Nanobody design against a plasmid stabilization protein

Target, plasmid stabilization protein: MNVHWTHNAIEHLANIYEYITLNSPTYARQMVDRLTRRSAQIADQPLSGRRVPEYPAEDVRELIENPYRIIYRIKKDRIDVLAVIHGARLMPDAFEKNGG

Starting nanobody (both chains are numbered sequentially): QVQLVESGGGSVQAGGSLRLSCAASGSIRFFLYIGWFRQAPGKEREGVAALHRITLDGYYADSVKGRFTVSLDNAKNTVYLQMNSLKPEDTALYYCAASNEFNINVLSFGNYAYWGQGTQVTVSA

In silico complex, binder last:
Amino acid sequence: MNVHWTHNAIEHLANIYEYITLNSPTYARQMVDRLTRRSAQIADQPLSGRRVPEYPAEDVRELIENPYRIIYRIKKDRIDVLAVIHGARLMPDAFEKNGG
Amino acid sequence: QVQLVESGGGSVQAGGSLRLSCAASGSIRFFLYIGWFRQAPGKEREGVAALHRITLDGYYADSVKGRFTVSLDNAKNTVYLQMNSLKPEDTALYYCAASNEFNINVLSFGNYAYWGQGTQVTVSA
Repeated sequence: MNVHWTHNAIEHLANIYEYITLNSPTYARQMVDRLTRRSAQIADQPLSGRRVPEYPAEDVRELIENPYRIIYRIKKDRIDVLAVIHGARLMPDAFEKNGG
Repeated sequence: QVQLVESGGGSVQAGGSLRLSCAASGSIRFFLYIGWFRQAPGKEREGVAALHRITLDGYYADSVKGRFTVSLDNAKNTVYLQMNSLKPEDTALYYCAASNEFNINVLSFGNYAYWGQGTQVTVSA
């Protein structure tokens, strides 16, 4: 199943990279690479992610890559990575539903 | 509606250099990967080089490693392919492409949804 990174999720990766690289460019690259490559697990086992407490709807799930949560939506023909957020951060009230 | 426009192609003798440019309409921040592909007459399109847009890590086909370098200029919203030590075998139509889909092989053209029209590179012996 194809894993599409939404513009929002890509911006989250970029912000994570910029934050970490202030003190460790090597760790910044490693973390963003790990977060990106978790897409392989999402593609292979889309139902293996946990349901998110903030959005109990059946089509939104999460994987943990400490300290980050990778939030994704399972759609009919693809998977959308919606966000990558720090585990202590509150979830947005809603995500946009466009296939974009 | 992203558009990619390549430039910088031309004719050069073997051993020479060229720099290709790929300008994107809108912000390049919308992409996860930007890649360069080429197609010679009678051959299939093949991946040449790619860039992870965030980490700036480059990925290269074995046939071009050490000779080609991919880079990004954020201020100009432009990706470059620097081609050095060119060989007649590098003669092809070169395409810029972009993707926001994950693929374990970033040089696979099937992962890329956005394509430019191509720029011709001709390397004479």

Nothing was tested in the laboratory; all structures and effects on binding are model predictions.

1. The first mutant was F31I+I54S. In CDR1, F31 had grazed target I10, while I54 in CDR2 had rested against target L13, A14, Y17 and V32. The mutant was predicted to bind far more weakly than the starting design, and the model could not place it with confidence. A small, polar serine probably left that hydrophobic patch uncovered, although F31I may have contributed.

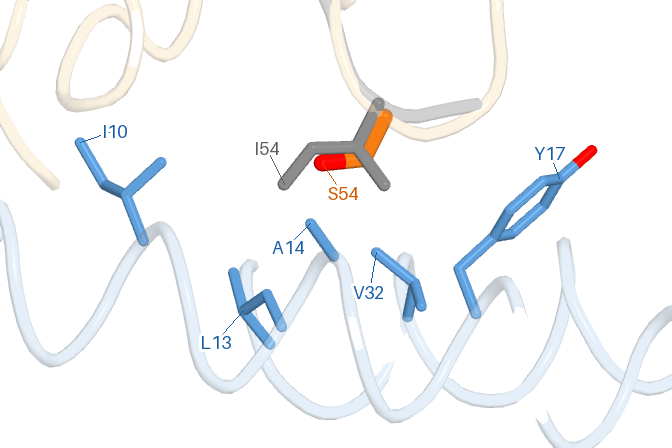
I54S near target I10, L13, A14, Y17 and V32, with the mutant overlaid on the earlier pose (old side chain gray, new orange, target residues blue). Each close-up shows one of several predicted models, with close polar atoms joined by dashes; the discussion ignores those that don't recur across predictions.

2. F30Y+D57T replaced F30, which lay against target H7, and D57, which formed a salt bridge with target R29. Predicted binding was tighter, making this the best design so far. Y30 kept H7 and also reached target E11. T57 gave up the salt bridge for a hydrogen bond to target D33, and binder T55 now packed against and hydrogen-bonded to D33 too. Removing a negative charge near that aspartate may have helped, though neither change was tested alone.

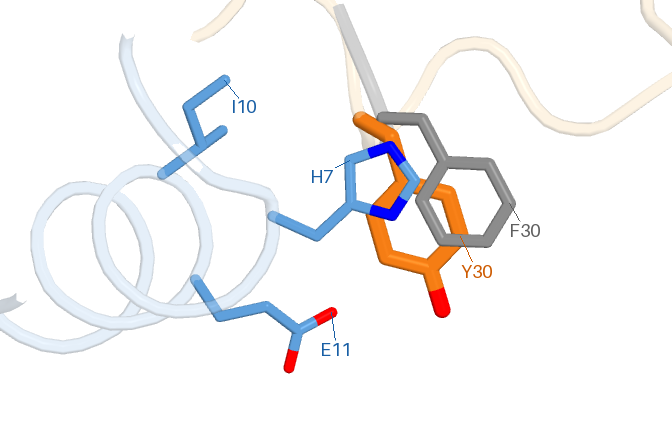
F30Y with target H7, I10 and E11.

3. R53N+E101L altered R53 in CDR2, which skimmed target I10 and A14, and E101 in CDR3, which leaned on target N2 and H4. By the model, this mutant was far less likely to bind than the best design so far. No reliable pose emerged, so contacts could not explain the loss.

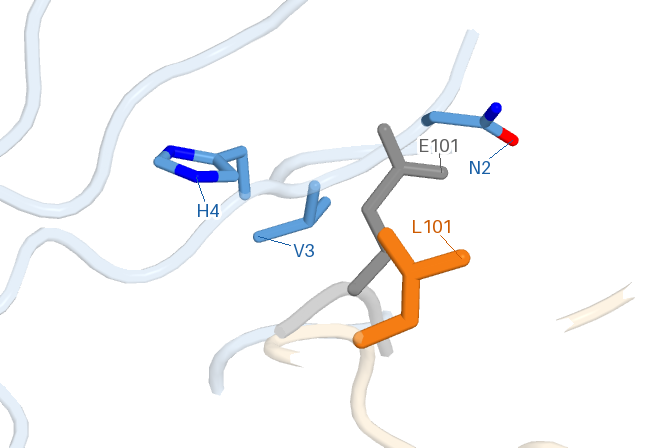
E101L beside target N2, V3 and H4.

4. Next came F31Y+L56G+N100T+E101S. F31 had brushed target I10, L56 had no lasting contact, N100 had a backbone hydrogen bond with target W5, and E101 sat against target N2 and H4. The mutant was predicted to bind more tightly, and all four changes were carried forward. T100 retained the backbone bond, added a hydrogen bond to H4 and packed against I10, as binder L32 now did. Y31 and S101 made only light contact, and G56 had no steady partner. Threonine's hydroxyl and methyl plausibly suited this mix of polar and hydrophobic neighbors, but its share of the gain was not isolated.

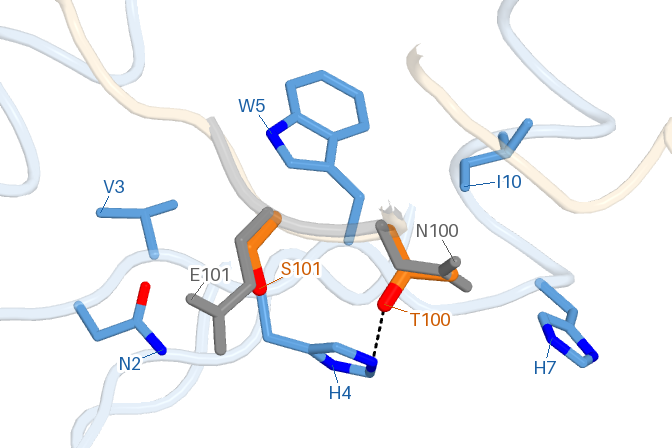
N100T+E101S with target N2, V3, H4, W5, H7 and I10.

5. In H52D+T55E+T100S+N111M, the old H52 had hydrogen-bonded to target T36, and T55 had lain among target Y17, R29, V32 and D33. T100 had engaged target H4, W5 and I10, and N111 had grazed target N2. Much weaker binding was predicted. D52 and M111 found no steady partner, and S100 kept only the backbone bond. E55 put a negative charge beside D33, and binder T57 lost its bond there, so repulsion probably compounded the lost contacts.

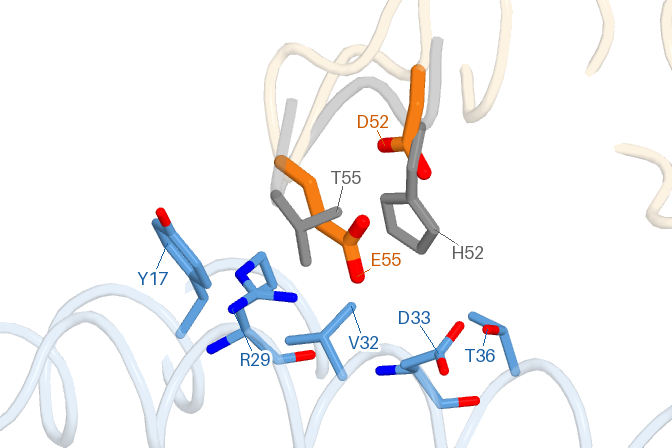
T55E+H52D with target Y17, R29, V32, D33 and T36.

6. Y30S+I54V+F102A+S108P replaced Y30 against target H7, I54 on the hydrophobic patch, and S108, which had no steady contact. F102 had made a backbone hydrogen bond to target V3 and covered target T36, R37, S39 and A40. The model made this mutant less likely to bind. S30 hydrogen-bonded to H7, V54 still covered the patch, and P108 remained unengaged. A102 kept the backbone bond but packed only on A40. Shrinking several side chains together may have cost too much buried surface.

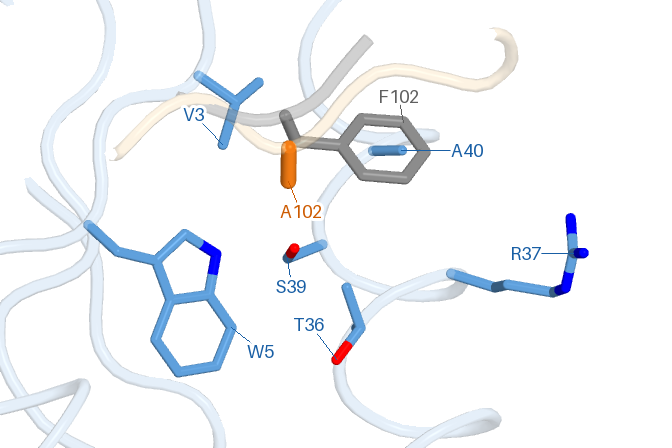
F102A with target V3, W5, T36, R37, S39 and A40.

7. F102A+N103S removed the same ring from the target's T36–A40 stretch and replaced N103, which had no regular partner. Predicted binding was about unchanged, and the best design so far was retained. A102 kept the backbone bond and packed on target V3 and A40, while S103 brushed A40. Binder Y33 reached target T36, T100 packed on target H4, and S101 hydrogen-bonded to target N2. The ring thus appeared dispensable here, perhaps because other residues compensated.

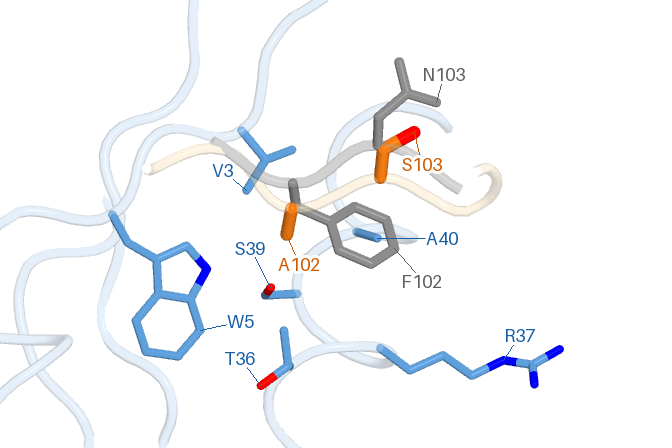
F102A+N103S with target V3, W5, T36, R37, S39 and A40.

8. Y31H+T55N+F102K+I104V changed two light contacts, Y31 at target I10 and I104 at target A40, along with T55 at target D33 and F102 at target V3 and T36–A40. The mutant was predicted to bind far more weakly. H31 still grazed I10, V104 packed on A40, and N55 hydrogen-bonded to D33 and the backbone of target R29. However, K102 only skimmed V3, and T100 lost its bonds to target H4 and W5. Loss of CDR3's pairing with the target strand was the likeliest cause.

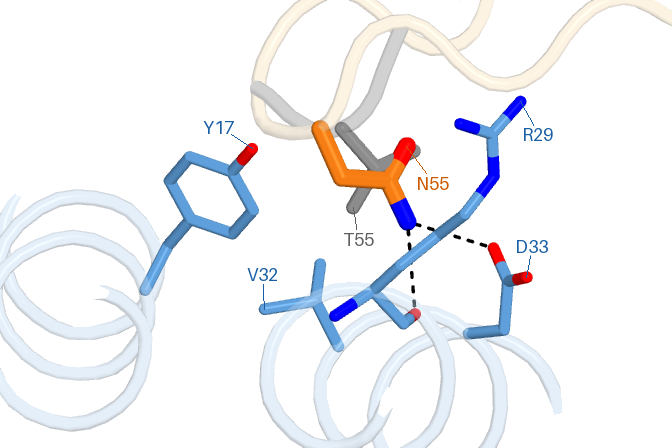
T55N with target Y17, R29, V32 and D33.

9. Before T55I+T57R+Y59W+F102E, both threonines had hydrogen-bonded to target D33, Y59 had grazed target R37, and F102 had spanned target V3 and T36–A40. Binding was predicted to weaken. I55 kept the packing without the hydrogen bond, and W59 made no steady contact. R57 formed a salt bridge with D33 but approached the like-charged R37, which may have offset it. E102 kept the backbone bond but packed only on target S39.

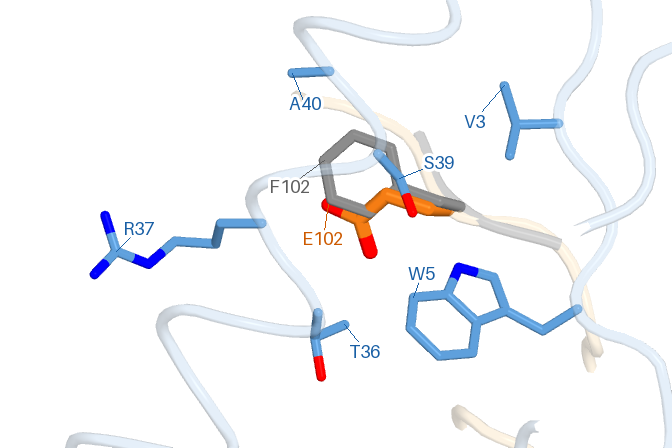
F102E with target V3, W5, T36, R37, S39 and A40.

10. R29K+T55S changed the binder's R29, which formed a salt bridge with target E11, and T55, which touched target Y17, R29, V32 and D33. The mutant was about as likely to bind, by the model, and was not kept. K29 lost the salt bridge and merely grazed target I10. S55 packed less widely but still hydrogen-bonded to D33, while binder I54 gained target I10 and V32. The salt bridge seemed nonessential, and serine's hydroxyl apparently stood in for threonine's.

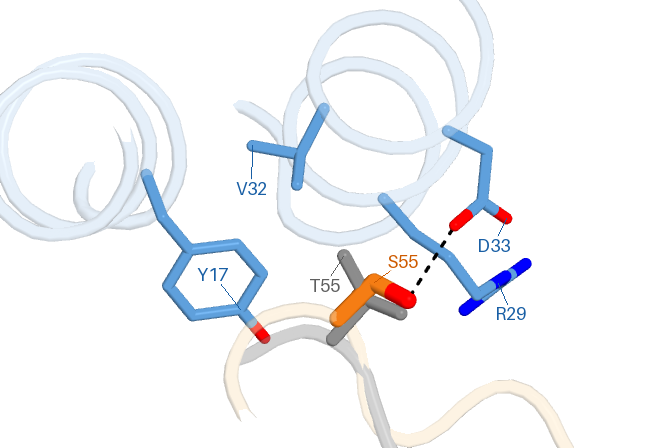
T55S with target Y17, R29, V32 and D33.

11. Y30F+I54M+S101G+F102I involved Y30 on target H7, I54 on target L13, A14 and Y17, S101 lightly touching target N2 to H4, and F102 bonded to target V3. The model predicted much weaker binding. F30 kept H7, and M54 traded Y17 for target I10. G101 barely met the strand, and I102 packed on target R37 without the V3 bond. A flexible glycine beside a branched isoleucine may have unsettled the strand pairing.

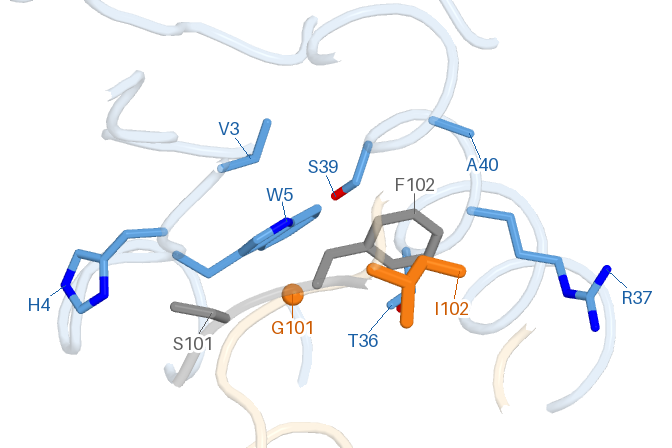
F102I+S101G with target V3, H4, W5, T36, R37, S39 and A40.

12. T55Y+F102H replaced the threonine bonded to target D33 and the phenylalanine spanning target V3 and T36–A40. This mutant was far less likely to bind, by the model. Y55 kept threonine's contacts, but H102 touched only T36 and lost the backbone bond. Binder L32 and H52 both lost hold of T36. The bulky tyrosine or the more polar histidine may have shifted the loops.

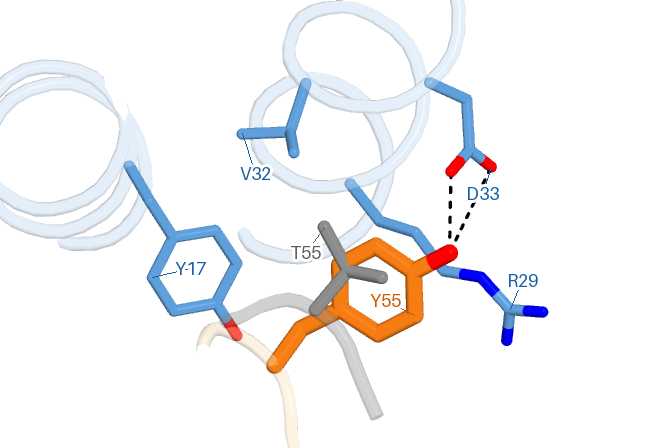
T55Y with target Y17, R29, V32 and D33.

13. T100L+S101K acted where T100 had bonded to target H4 and W5 and S101 had skimmed target N2 to H4. It was predicted to bind far more weakly. L100 lost both hydrogen bonds, K101 only brushed N2, and binder T55 lost its bond to target D33. The longer side chains probably could not fit so close to the strand.

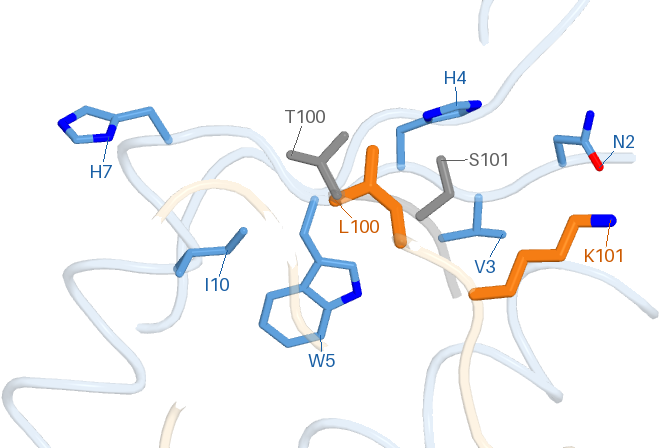
T100L+S101K with target N2, V3, H4, W5, H7 and I10.

14. T55S+I104L changed the threonine at target D33 and an isoleucine just reaching target A40. Predicted binding hardly moved, and neither change was kept. S55 preserved the hydrogen bond, L104 packed on A40, and binder I54 gained target I10 and V32. These gains may have balanced serine's reduced packing.

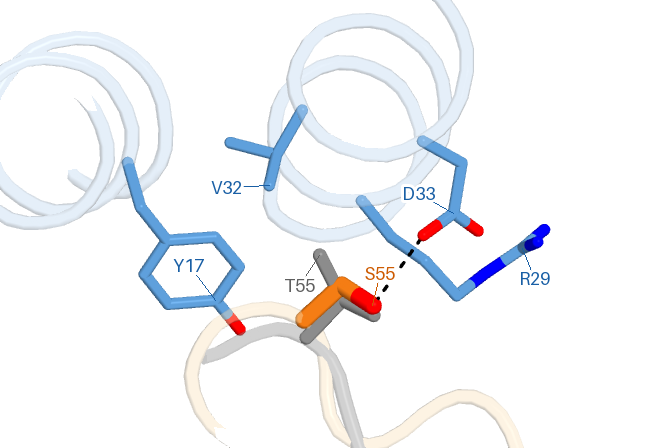
T55S with target Y17, R29, V32 and D33.

15. Y31S+T100R+S101N+F102R replaced Y31, near target I10, and the CDR3 stretch that paired with target V3 and W5. The model judged binding far less likely. S31 lost contact, R100 only grazed target H4, N101 packed on W5, and R102 lay against target N2. Both backbone bonds disappeared, suggesting that the long, charged side chains disrupted the pairing.

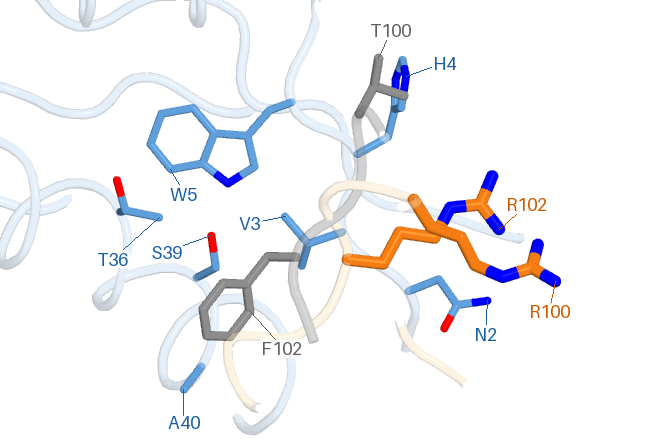
F102R+T100R with target N2, V3, H4, W5, T36, S39 and A40.

16. R53V+F102A changed R53, which had skimmed target I10 and A14, and F102, which had covered target T36–A40. The mutant was predicted to bind more weakly. V53 had no steady contact, A102 kept its bond to target V3, and binder R29 lost its salt bridge to target E11. Since F102A had been tolerated in mutant 7, R53V was the likelier cause, though arginine's slight contacts did not explain why.

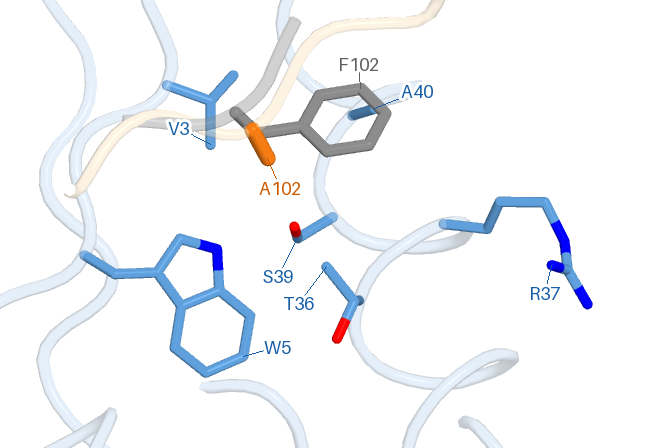
F102A with target V3, W5, T36, R37, S39 and A40.

17. T55S+A113G replaced the threonine at target D33 and a CDR3 alanine with no lasting contact. Predicted binding stayed about level, so the best design so far stood. S55 again kept the hydrogen bond, apparently compensating with binder I54's added contact to target V32, and G113 remained unengaged.

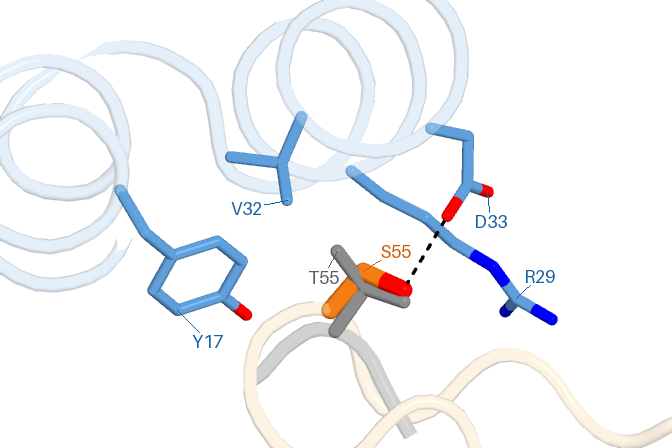
T55S with target Y17, R29, V32 and D33.

The best design overall was mutant 4, carrying F30Y+F31Y+L56G+D57T+N100T+E101S. It had a confidently modelled interface and was predicted to bind far more tightly than the starting nanobody.

Final sequence: QVQLVESGGGSVQAGGSLRLSCAASGSIRYYLYIGWFRQAPGKEREGVAALHRITGTGYYADSVKGRFTVSLDNAKNTVYLQMNSLKPEDTALYYCAASTSFNINVLSFGNYAYWGQGTQVTVSA

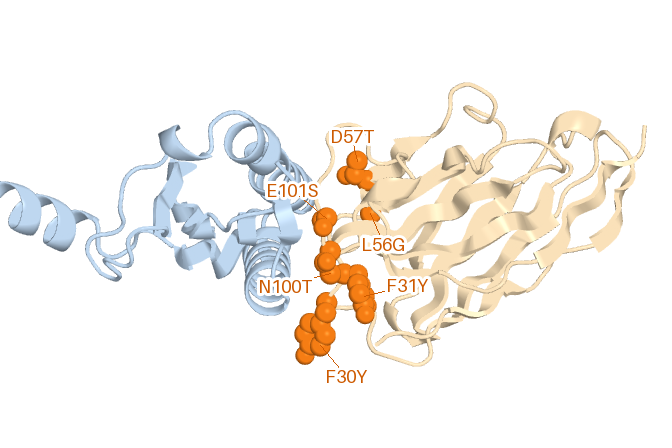
The final complex, with the target pale blue, the binder pale orange and side chains that differ from the start shown as orange spheres.

The predictions favored a CDR3 whose backbone paired with target V3 and W5 through binder positions 102 and 100; every mutant that lost either bond was predicted to bind far more weakly. They favored threonine at 100, a small residue such as serine at 101, and phenylalanine at 102, where alanine could be tolerated. In CDR2, they favored a hydrophobic residue such as isoleucine at 54 against target L13, A14 and Y17, small hydroxyl side chains at 55 (threonine or serine) and 57 (threonine) facing target D33, and H52 at target T36. In CDR1, Y30 covered target H7 and L32 lay against target W5, I10 and T36, while the salt bridge from binder R29 to target E11 seemed optional.

The predictions argued against acidic residues near target D33, long or charged side chains at binder positions 100 to 102, a small polar residue at 54, and replacing R53. Every mutant combined changes, so these preferences remained inferences.